How does an antibody grip a surface where exposed hydrophobic side chains sit among acids and small polar groups? The greasy atoms favor burial, while their charged neighbors pay a price for losing water. That is the problem posed by a largely helical site on an acyl carrier protein from Streptomyces.

The target sequence: MTTATNAERRTQIKGIICDILEIEPSDMTGTSRFKEDHEADSMGAIEILSTLERTYGIDLDQSVLPRLVHLDAVVAVVDQAVADK

The starting antibody Fv: VH: QVQLKESGPGLVAPSQSLSITCTVSGFSLTNYAVHWVRQPPGKGLEWLGVIWKSGSTNYNSALMSRLSINRDNSKSQVFLKLNSLQTDDTAIYYCARDKPKGPHRMDYWGQGTLVTVSA VL: DIQMTQSPASLSASVGETVTITCRASENIGNDLAWYQHKQGKSPQLLVYNADNLAEGVPSRFSGSGSGTQFSLKINSLQPEDFGSYYCQHIYDRPLTFGGGTKLEIK

Backbone model:
């Protein structure tokens, strides 16, 4: 139950991030920044990474954590990892 | 009132498995992460792992081949399992709640449960 | 793994003195640092989060400072109830490593 189209994946990823960070979906854009704009901290990024690995059955190297700065960056990381499976 | 309470076996033999239950009240596991931390006698605190509100987990890499964390949201319980016990797994084991929004922090802890691994 | 080097390992001080405990991270962790008090037979208690934010209910004689790799916990006007062990912990990345601890004995 983790396979999705690209459009469905972006929507699902946004929902996951907004749930984890407790952000209203209408307040988060593709480029609004988790830490600077939404009060997230480094553990929020860790939780997002862990949840996305479980959801999509992917293995994300922890070196990607600094890149998880907004929705578009997260989608790019996940799309790449799904493509590399 | 936020409370966490650990319940474990007390004494366990080497090579067996440890199971500890953390029972929580005053909050929902679907809204908060729970961490596990232990303290061996005379030593410092050691972070073991976390179960996030989504149900995903992260483990201390030193233990991750032997360690699993699971939960039952309907019973408000988090479970720690540690396999292939050694005597240096003797410790007080704690569960702690993690505040989910803003700066993360382990704000409420259980009282701890002593587990002794001895032949 | 990020290592947290805490000093001193033990410390004796008199009531009314000011003490400082330090914690050094092996790499830059920004302000992702917490301090805990742990008395024997009790649960750990959060004192400071985000390097310098005092947790709810913690007396104002406690303060945290630092960023990057160097952090301090300061206790002004030491009270008898302050004895025990103190730990720093980073929350920058997995594993969420604690420092080795500082045992504070009051004389």
């Amino acid at each position: 139950m983790t396979t999705a189209t690209n459009a469905e994946r972006r929507t699902q990823i946004k929902g996951i991030i907004c749930d984890i960070l407790e952000i209203e979906p209408s307040d988060m854009t593709g480029t609004s920044r988790f830490k600077e704009d939404h009060e997230a901290d480094s553990m929020g990024a860790i939780e997002i990474l862990s949840t996305l690995e479980r959801t999509y059955g992917i293995d994300l190297d922890q070196s990607v954590l600094p890149r998880l700065v907004h929705l578009d960056a997260v989608v790019a990381v996940v799309d790449q990892a799904v493509a590399d499976k | 009132q936020v409370q966490l309470k650990e319940s474990g076996p007390g004494l366990v033999a080497p090579s067996q498995s440890l199971s500890i239950t953390c029972t929580v009240s005053g909050f929902s596991l679907t809204n908060y992460a729970v961490h596990w931390v232990r303290q061996p006698p005379g030593k410092g605190l050691e972070w073991l792992g976390v179960i996030w509100k989504s149900g995903s987990t992260n483990y201390n890499s030193a233990l991750m081949s032997r360690l699993s964390i699971n939960r039952d949201n309907s019973k408000s319980q988090v479970f720690l399992k540690l396999n292939s016990l050694q005597t240096d797994d003797t410790a007080i084991y704690y569960c702690a709640r993690d505040k989910p929004k803003g700066p993360h922090r382990m704000d409420y802890w259980g009282q701890g449960t002593l587990v002794t691994v001895s032949a | 793994d990020i290592q947290m080097t805490q000093s001193p390992a033990s410390l004796s001080a008199s009531v009314g003195e000011t003490v400082t405990i330090t914690c050094r991270a092996s790499e830059n962790i920004g302000n992702d640092l917490a301090w805990y008090q742990h008395k024997q037979g009790k649960s750990p208690q959060l004192l400071v989060y985000n390097a310098d934010n005092l947790a709810e209910g913690v007396p104002s004689r406690f303060s945290g400072s630092g960023s990057g790799t160097q952090f301090s916990l300061k206790i002004n006007s030491l009270q008898p109830e302050d004895f025990g062990s103190y730990y720093c912990q980073h929350i920058y990345d997995r594993p969420l490593t604690f420092g080795g601890g500082t045992k504070l004995e009051i004389k």

All structures are models, and computation, rather than measurement, decides whether an edit strengthens binding, weakens it or leaves it alone. Each round edits the baseline, the best design so far, and only a better-ranking variant replaces it. Numbering is sequential along each chain.

What do heavy-chain N58->L + P103->A do? The pair ranks far worse. Before and after, position 58 only grazes target I46 and S50, and position 103 grazes target D41. Heavy-chain S56 loses its hydrogen bond to target S50, while light-chain R94 trades packing against target I46 for polar contacts. Neither edit can be blamed alone.

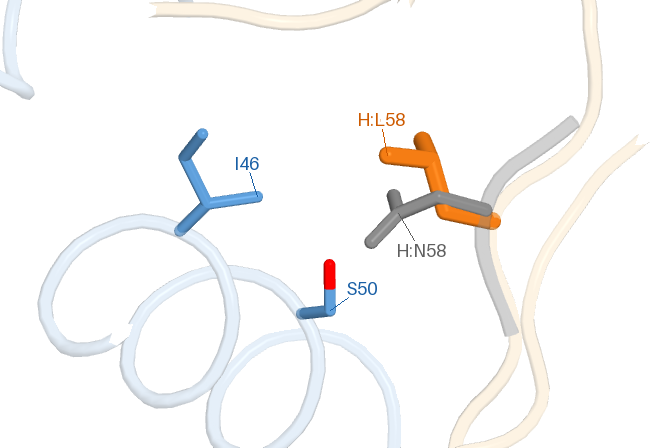
Heavy-chain N58->L beside target I46 and S50, with the old side chain gray, the new one orange and target residues blue. Dashes in these pictures mark polar contacts in a single prediction; the text follows the consensus of the predictions, so the two can differ.

How does heavy-chain S54->A fare? Predicted affinity increases, and this becomes the baseline. The CDR-H2 serine hydrogen-bonds to target T51 and rests against it, whereas alanine keeps only the backbone bond to target R54. Lost contacts do not explain a gain, though the hydroxyl may cost more to strip of water than its bond repays.

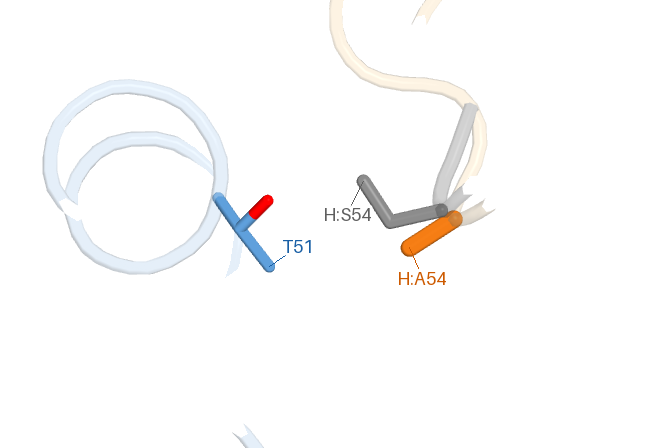
Heavy-chain S54->A beside target T51.

What about heavy-chain H104->S? It is computed to be strongly unfavorable. In CDR-H3, serine still hydrogen-bonds to target D41 and touches M43, but lacks histidine's packing against D41 and its bond to target E47. The ring's reach and bulk probably matter.

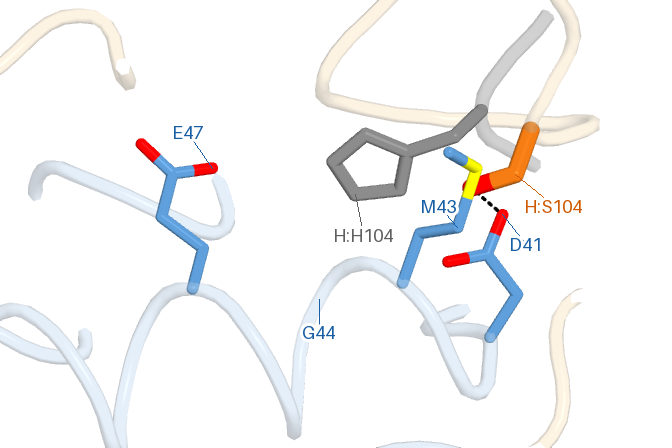
Heavy-chain H104->S with target D41, M43, G44 and E47.

Does light-chain Y92->S make a difference? It ranks about the same, so the baseline stays. Either side chain merely brushes target S42 and I46, suggesting that this CDR-L3 ring contributes little.

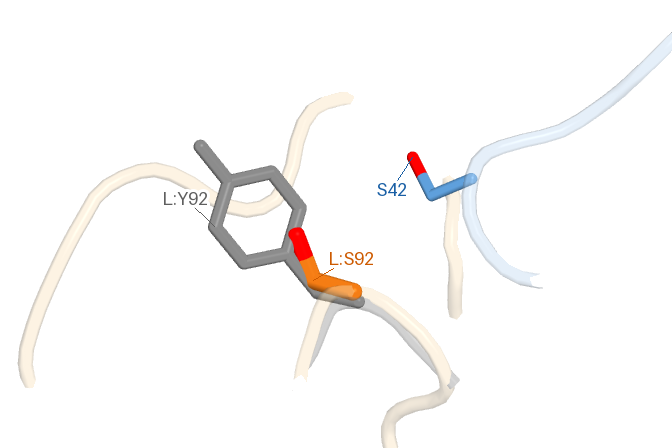
Light-chain Y92->S near target S42.

What follows from heavy-chain W52->R? Predicted affinity decreases sharply. The CDR-H2 tryptophan lies against target M43 and E47, while the arginine variant cannot be placed reliably. A positive charge might seem to suit that glutamate, but apparently cannot replace a broad aromatic face.

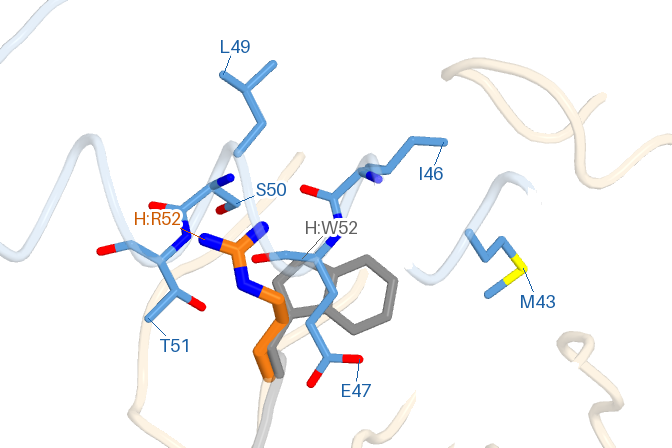
Heavy-chain W52->R laid onto the earlier design's pose, with target M43, I46, E47, L49, S50 and T51.

And light-chain D32->L? It ranks far worse. The CDR-L1 aspartate hydrogen-bonds to target S42, which a leucine side chain cannot do. That is a plausible cause, although the variant's binding geometry is uncertain.

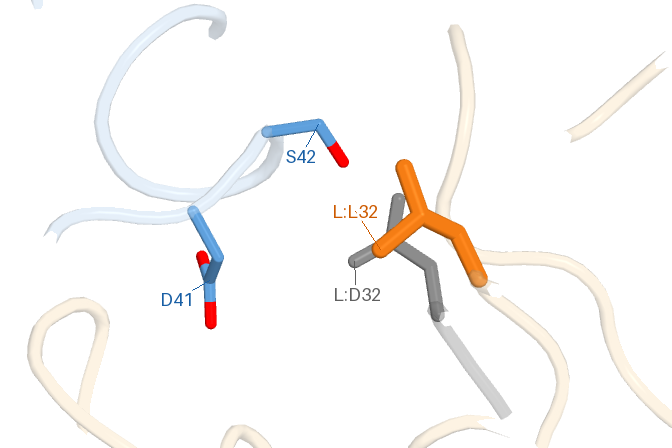
Light-chain D32->L with target D41 and S42.

What comes of heavy-chain S56->N + light-chain Y92->F? Predicted affinity holds roughly steady, and neither edit is kept. Asparagine preserves serine's contacts with target S50 and R54 and adds a hydrogen bond to T51, while phenylalanine stays peripheral. An added hydrogen bond need not bring a net benefit.

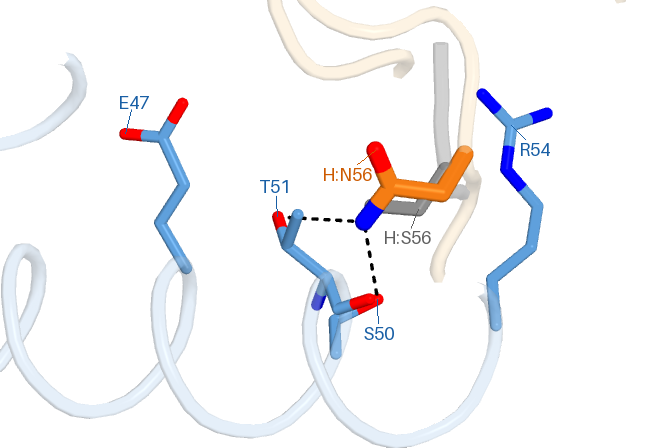
Heavy-chain S56->N among target E47, S50, T51 and R54.

Where does light-chain D93->S land? It ranks better and joins the baseline. Aspartate's hydrogen bond to target Q62 gives way to faint contact with I46, Q62 and L65, and neighboring light-chain R94 gains a salt bridge to target E53. Removing a negative charge may free that arginine or ease repulsion from an acidic target.

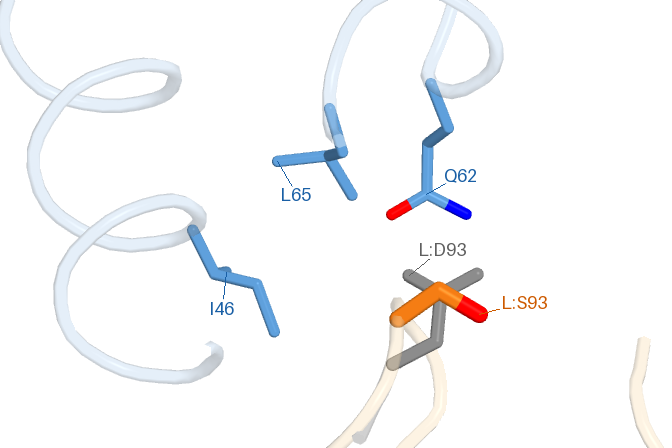
Light-chain D93->S near target I46, Q62 and L65.

What does heavy-chain G102->Y do? It is computed to be about neutral, and glycine stays. Glycine skims target E39 and D41, whereas tyrosine settles against both and the intervening A40. Perhaps covering these loop acids costs as much as the packing earns.

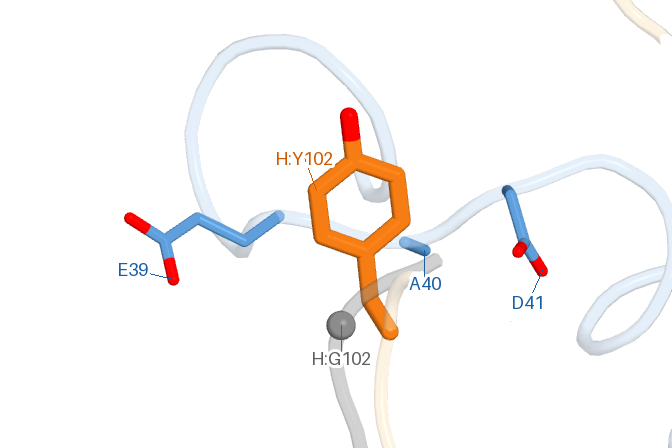
Heavy-chain G102->Y with target E39, A40 and D41.

How about heavy-chain K53->R + light-chain R94->L? The pair ranks about level with the baseline and is set aside. The new arginine keeps lysine's salt bridge to target E22 and adds one to E47. Leucine still meets target I46 but forfeits the bridge to E53 and side-chain contacts with Q62. Gains and losses may cancel, or both may be small.

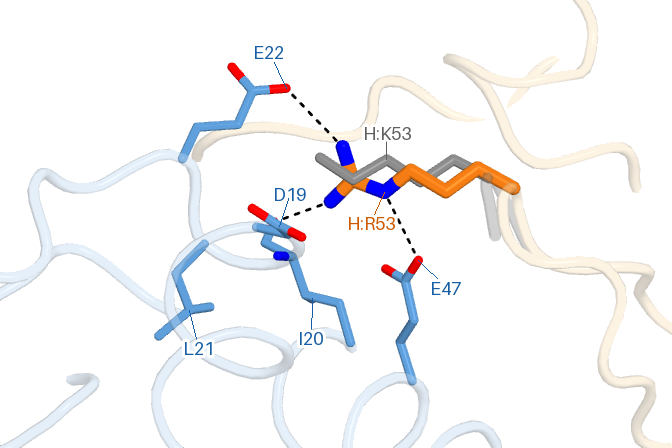
Heavy-chain K53->R with target D19, I20, L21, E22 and E47.

What happens with heavy-chain D98->Y + P103->A? Predicted affinity decreases. Where aspartate scarcely reaches target M43, tyrosine presses against it and hydrogen-bonds to target D41. However, alanine loses proline's light touch on target E39 and D41, and heavy-chain H104 loses its backbone bond to D41. Either edit could be disturbing CDR-H3.

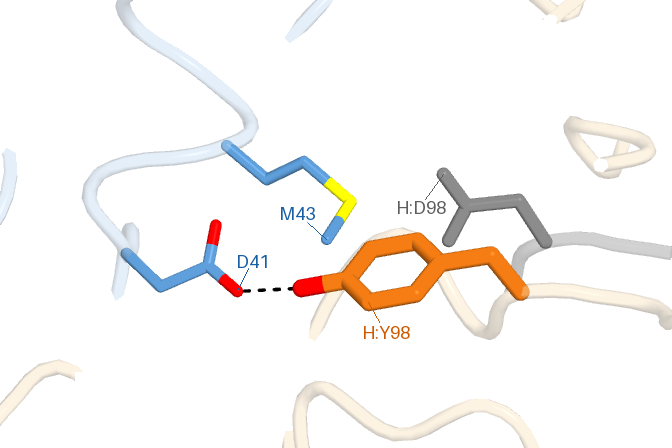
Heavy-chain D98->Y beside target D41 and M43.

How does light-chain D32->Y compare? It is computed to be highly unfavorable. The ring lies against target D41 and S42 but gives up aspartate's hydrogen bond to S42. Heavy-chain H104 also loses a bond to target D41, and heavy-chain W52 leaves target M43. The bulk may crowd this polar corner.

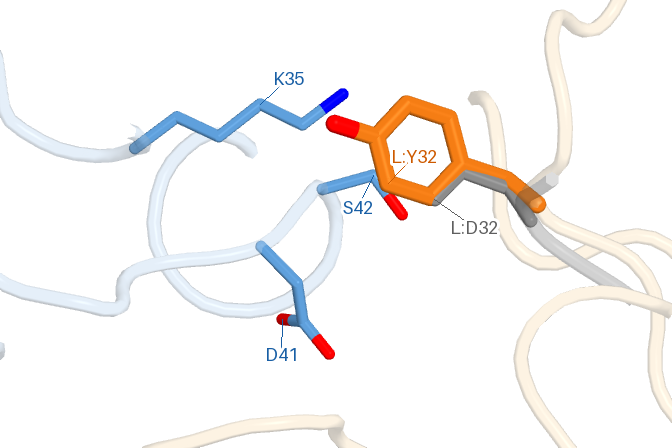
Light-chain D32->Y with target K35, D41 and S42.

What of heavy-chain D98->G? It ranks worse. Only a marginal contact with target M43 disappears directly, but heavy-chain H104 loses its hydrogen bonds to target D41, and heavy-chain K101 shifts from target E22 toward H38 and E39. The aspartate probably helps shape CDR-H3 from behind the interface.

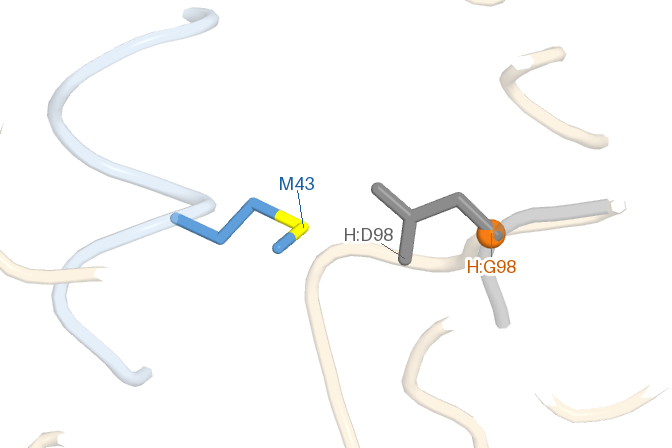
Heavy-chain D98->G near target M43.

Where do heavy-chain W52->L + D98->S lead? Predicted affinity decreases steeply. Tryptophan spans target M43, I46 and E47, but leucine reaches only E47. Serine, like aspartate, hardly meets target M43, and heavy-chain S56 loses its bond to target S50. Lost hydrophobic cover is a likely factor, although both positions are sensitive when edited alone.

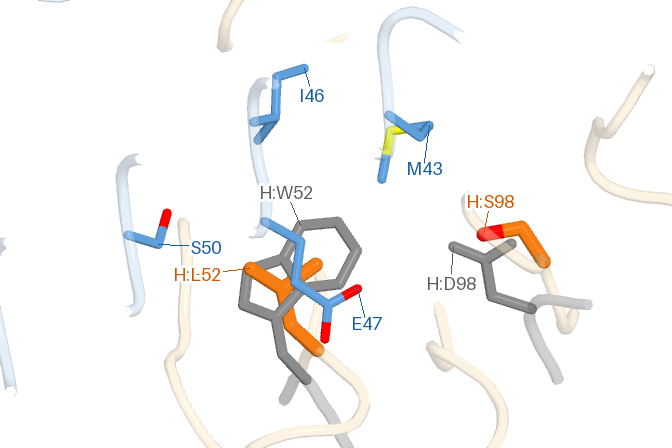
Heavy-chain W52->L + D98->S with target M43, I46, E47 and S50.

What is the effect of heavy-chain S56->V + N58->L? The pair is computed to be favorable and enters the baseline. Both old side chains hydrogen-bond to target S50. Valine instead nestles against target S50, T51 and R54, while leucine sits loosely near I46 and S50. Light-chain R94 now bonds to target S50 and contacts L49, so the target's hydroxyl still has a partner, which may make nonpolar cover affordable. Heavy-chain N58->L also appears in the unfavorable first round, so either its companion edit or the changed background seems to matter.

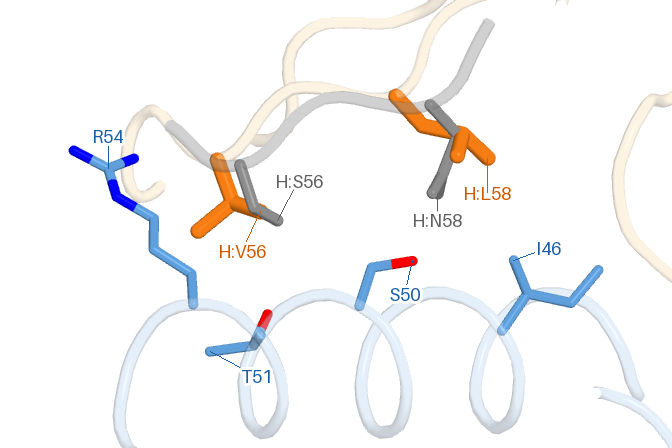
Heavy-chain S56->V + N58->L with target I46, S50, T51 and R54.

Does light-chain S93->G shift the ranking? It ranks about the same, and serine stays. Both residues make only glancing contact with target I46, Q62 and L65. This supports the idea that the earlier gain here comes from removing aspartate rather than adding a hydroxyl.

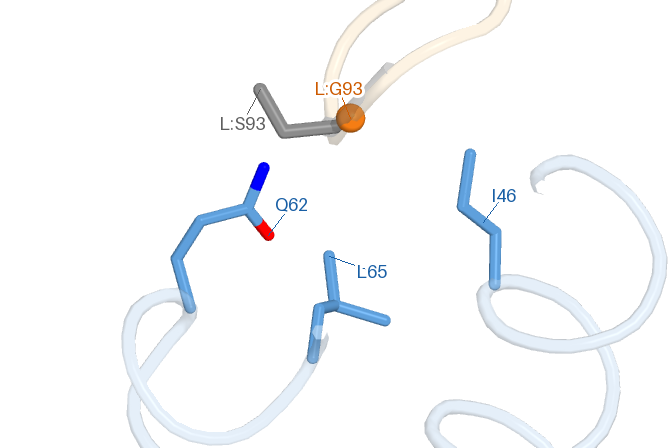
Light-chain S93->G near target I46, Q62 and L65.

How do heavy-chain P100->R + light-chain D32->Q fare? Together they rank worse. Arginine turns proline's faint contact with target E22 into a salt bridge. Glutamine keeps a hydrogen bond to target S42, packs against it and also bonds to its backbone. These richer contacts do not explain the decline, but lost proline rigidity or glutamine's length and missing charge might.

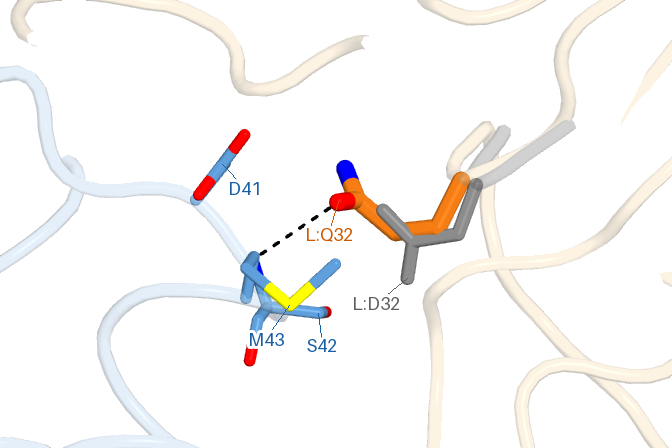
Light-chain D32->Q with target D41, S42 and M43.

The best design overall carries heavy-chain S54->A + S56->V + N58->L and light-chain D93->S. It ranks far better than the start, and its interface is predicted with confidence.

Its sequence: VH: QVQLKESGPGLVAPSQSLSITCTVSGFSLTNYAVHWVRQPPGKGLEWLGVIWKAGVTLYNSALMSRLSINRDNSKSQVFLKLNSLQTDDTAIYYCARDKPKGPHRMDYWGQGTLVTVSA VL: DIQMTQSPASLSASVGETVTITCRASENIGNDLAWYQHKQGKSPQLLVYNADNLAEGVPSRFSGSGSGTQFSLKINSLQPEDFGSYYCQHIYSRPLTFGGGTKLEIK

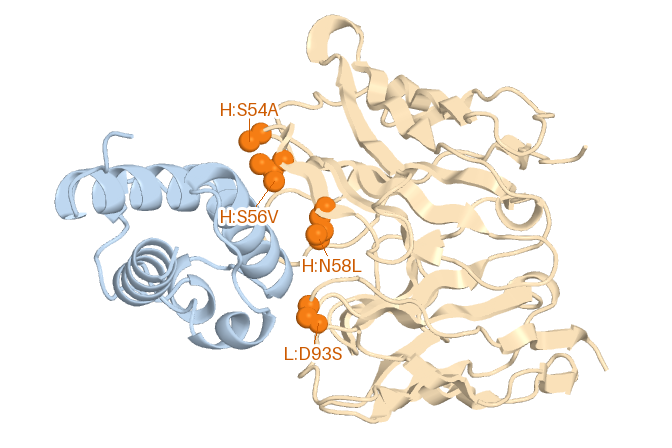
The final complex, with the target pale blue, the binder pale orange and side chains that differ from the start as orange spheres.

The predictions favor a binder that covers the target's helical face with nonpolar side chains. That means a broad aromatic at heavy-chain W52 over target I46, E47 and S50, and aliphatic light-chain I91 and L96 against target M43. Nearby, they favor alanine at heavy-chain 54, with valine and leucine as a pair at 56 and 58.

Around that patch, the favored design matches polar groups closely: heavy-chain H104 meets target D41, apparently supported by heavy-chain D98, and the short light-chain D32 meets target S42. Heavy-chain K53 and light-chain R94 pair with target E22 and E53, though another arrangement of those charges ranks similarly. Light-chain 93 does best small and uncharged. The predictions argue against replacing the tryptophan, the histidine or those aspartates at heavy-chain 98 and light-chain 32, and against adding bulk or hydrogen bonds merely to make more contact.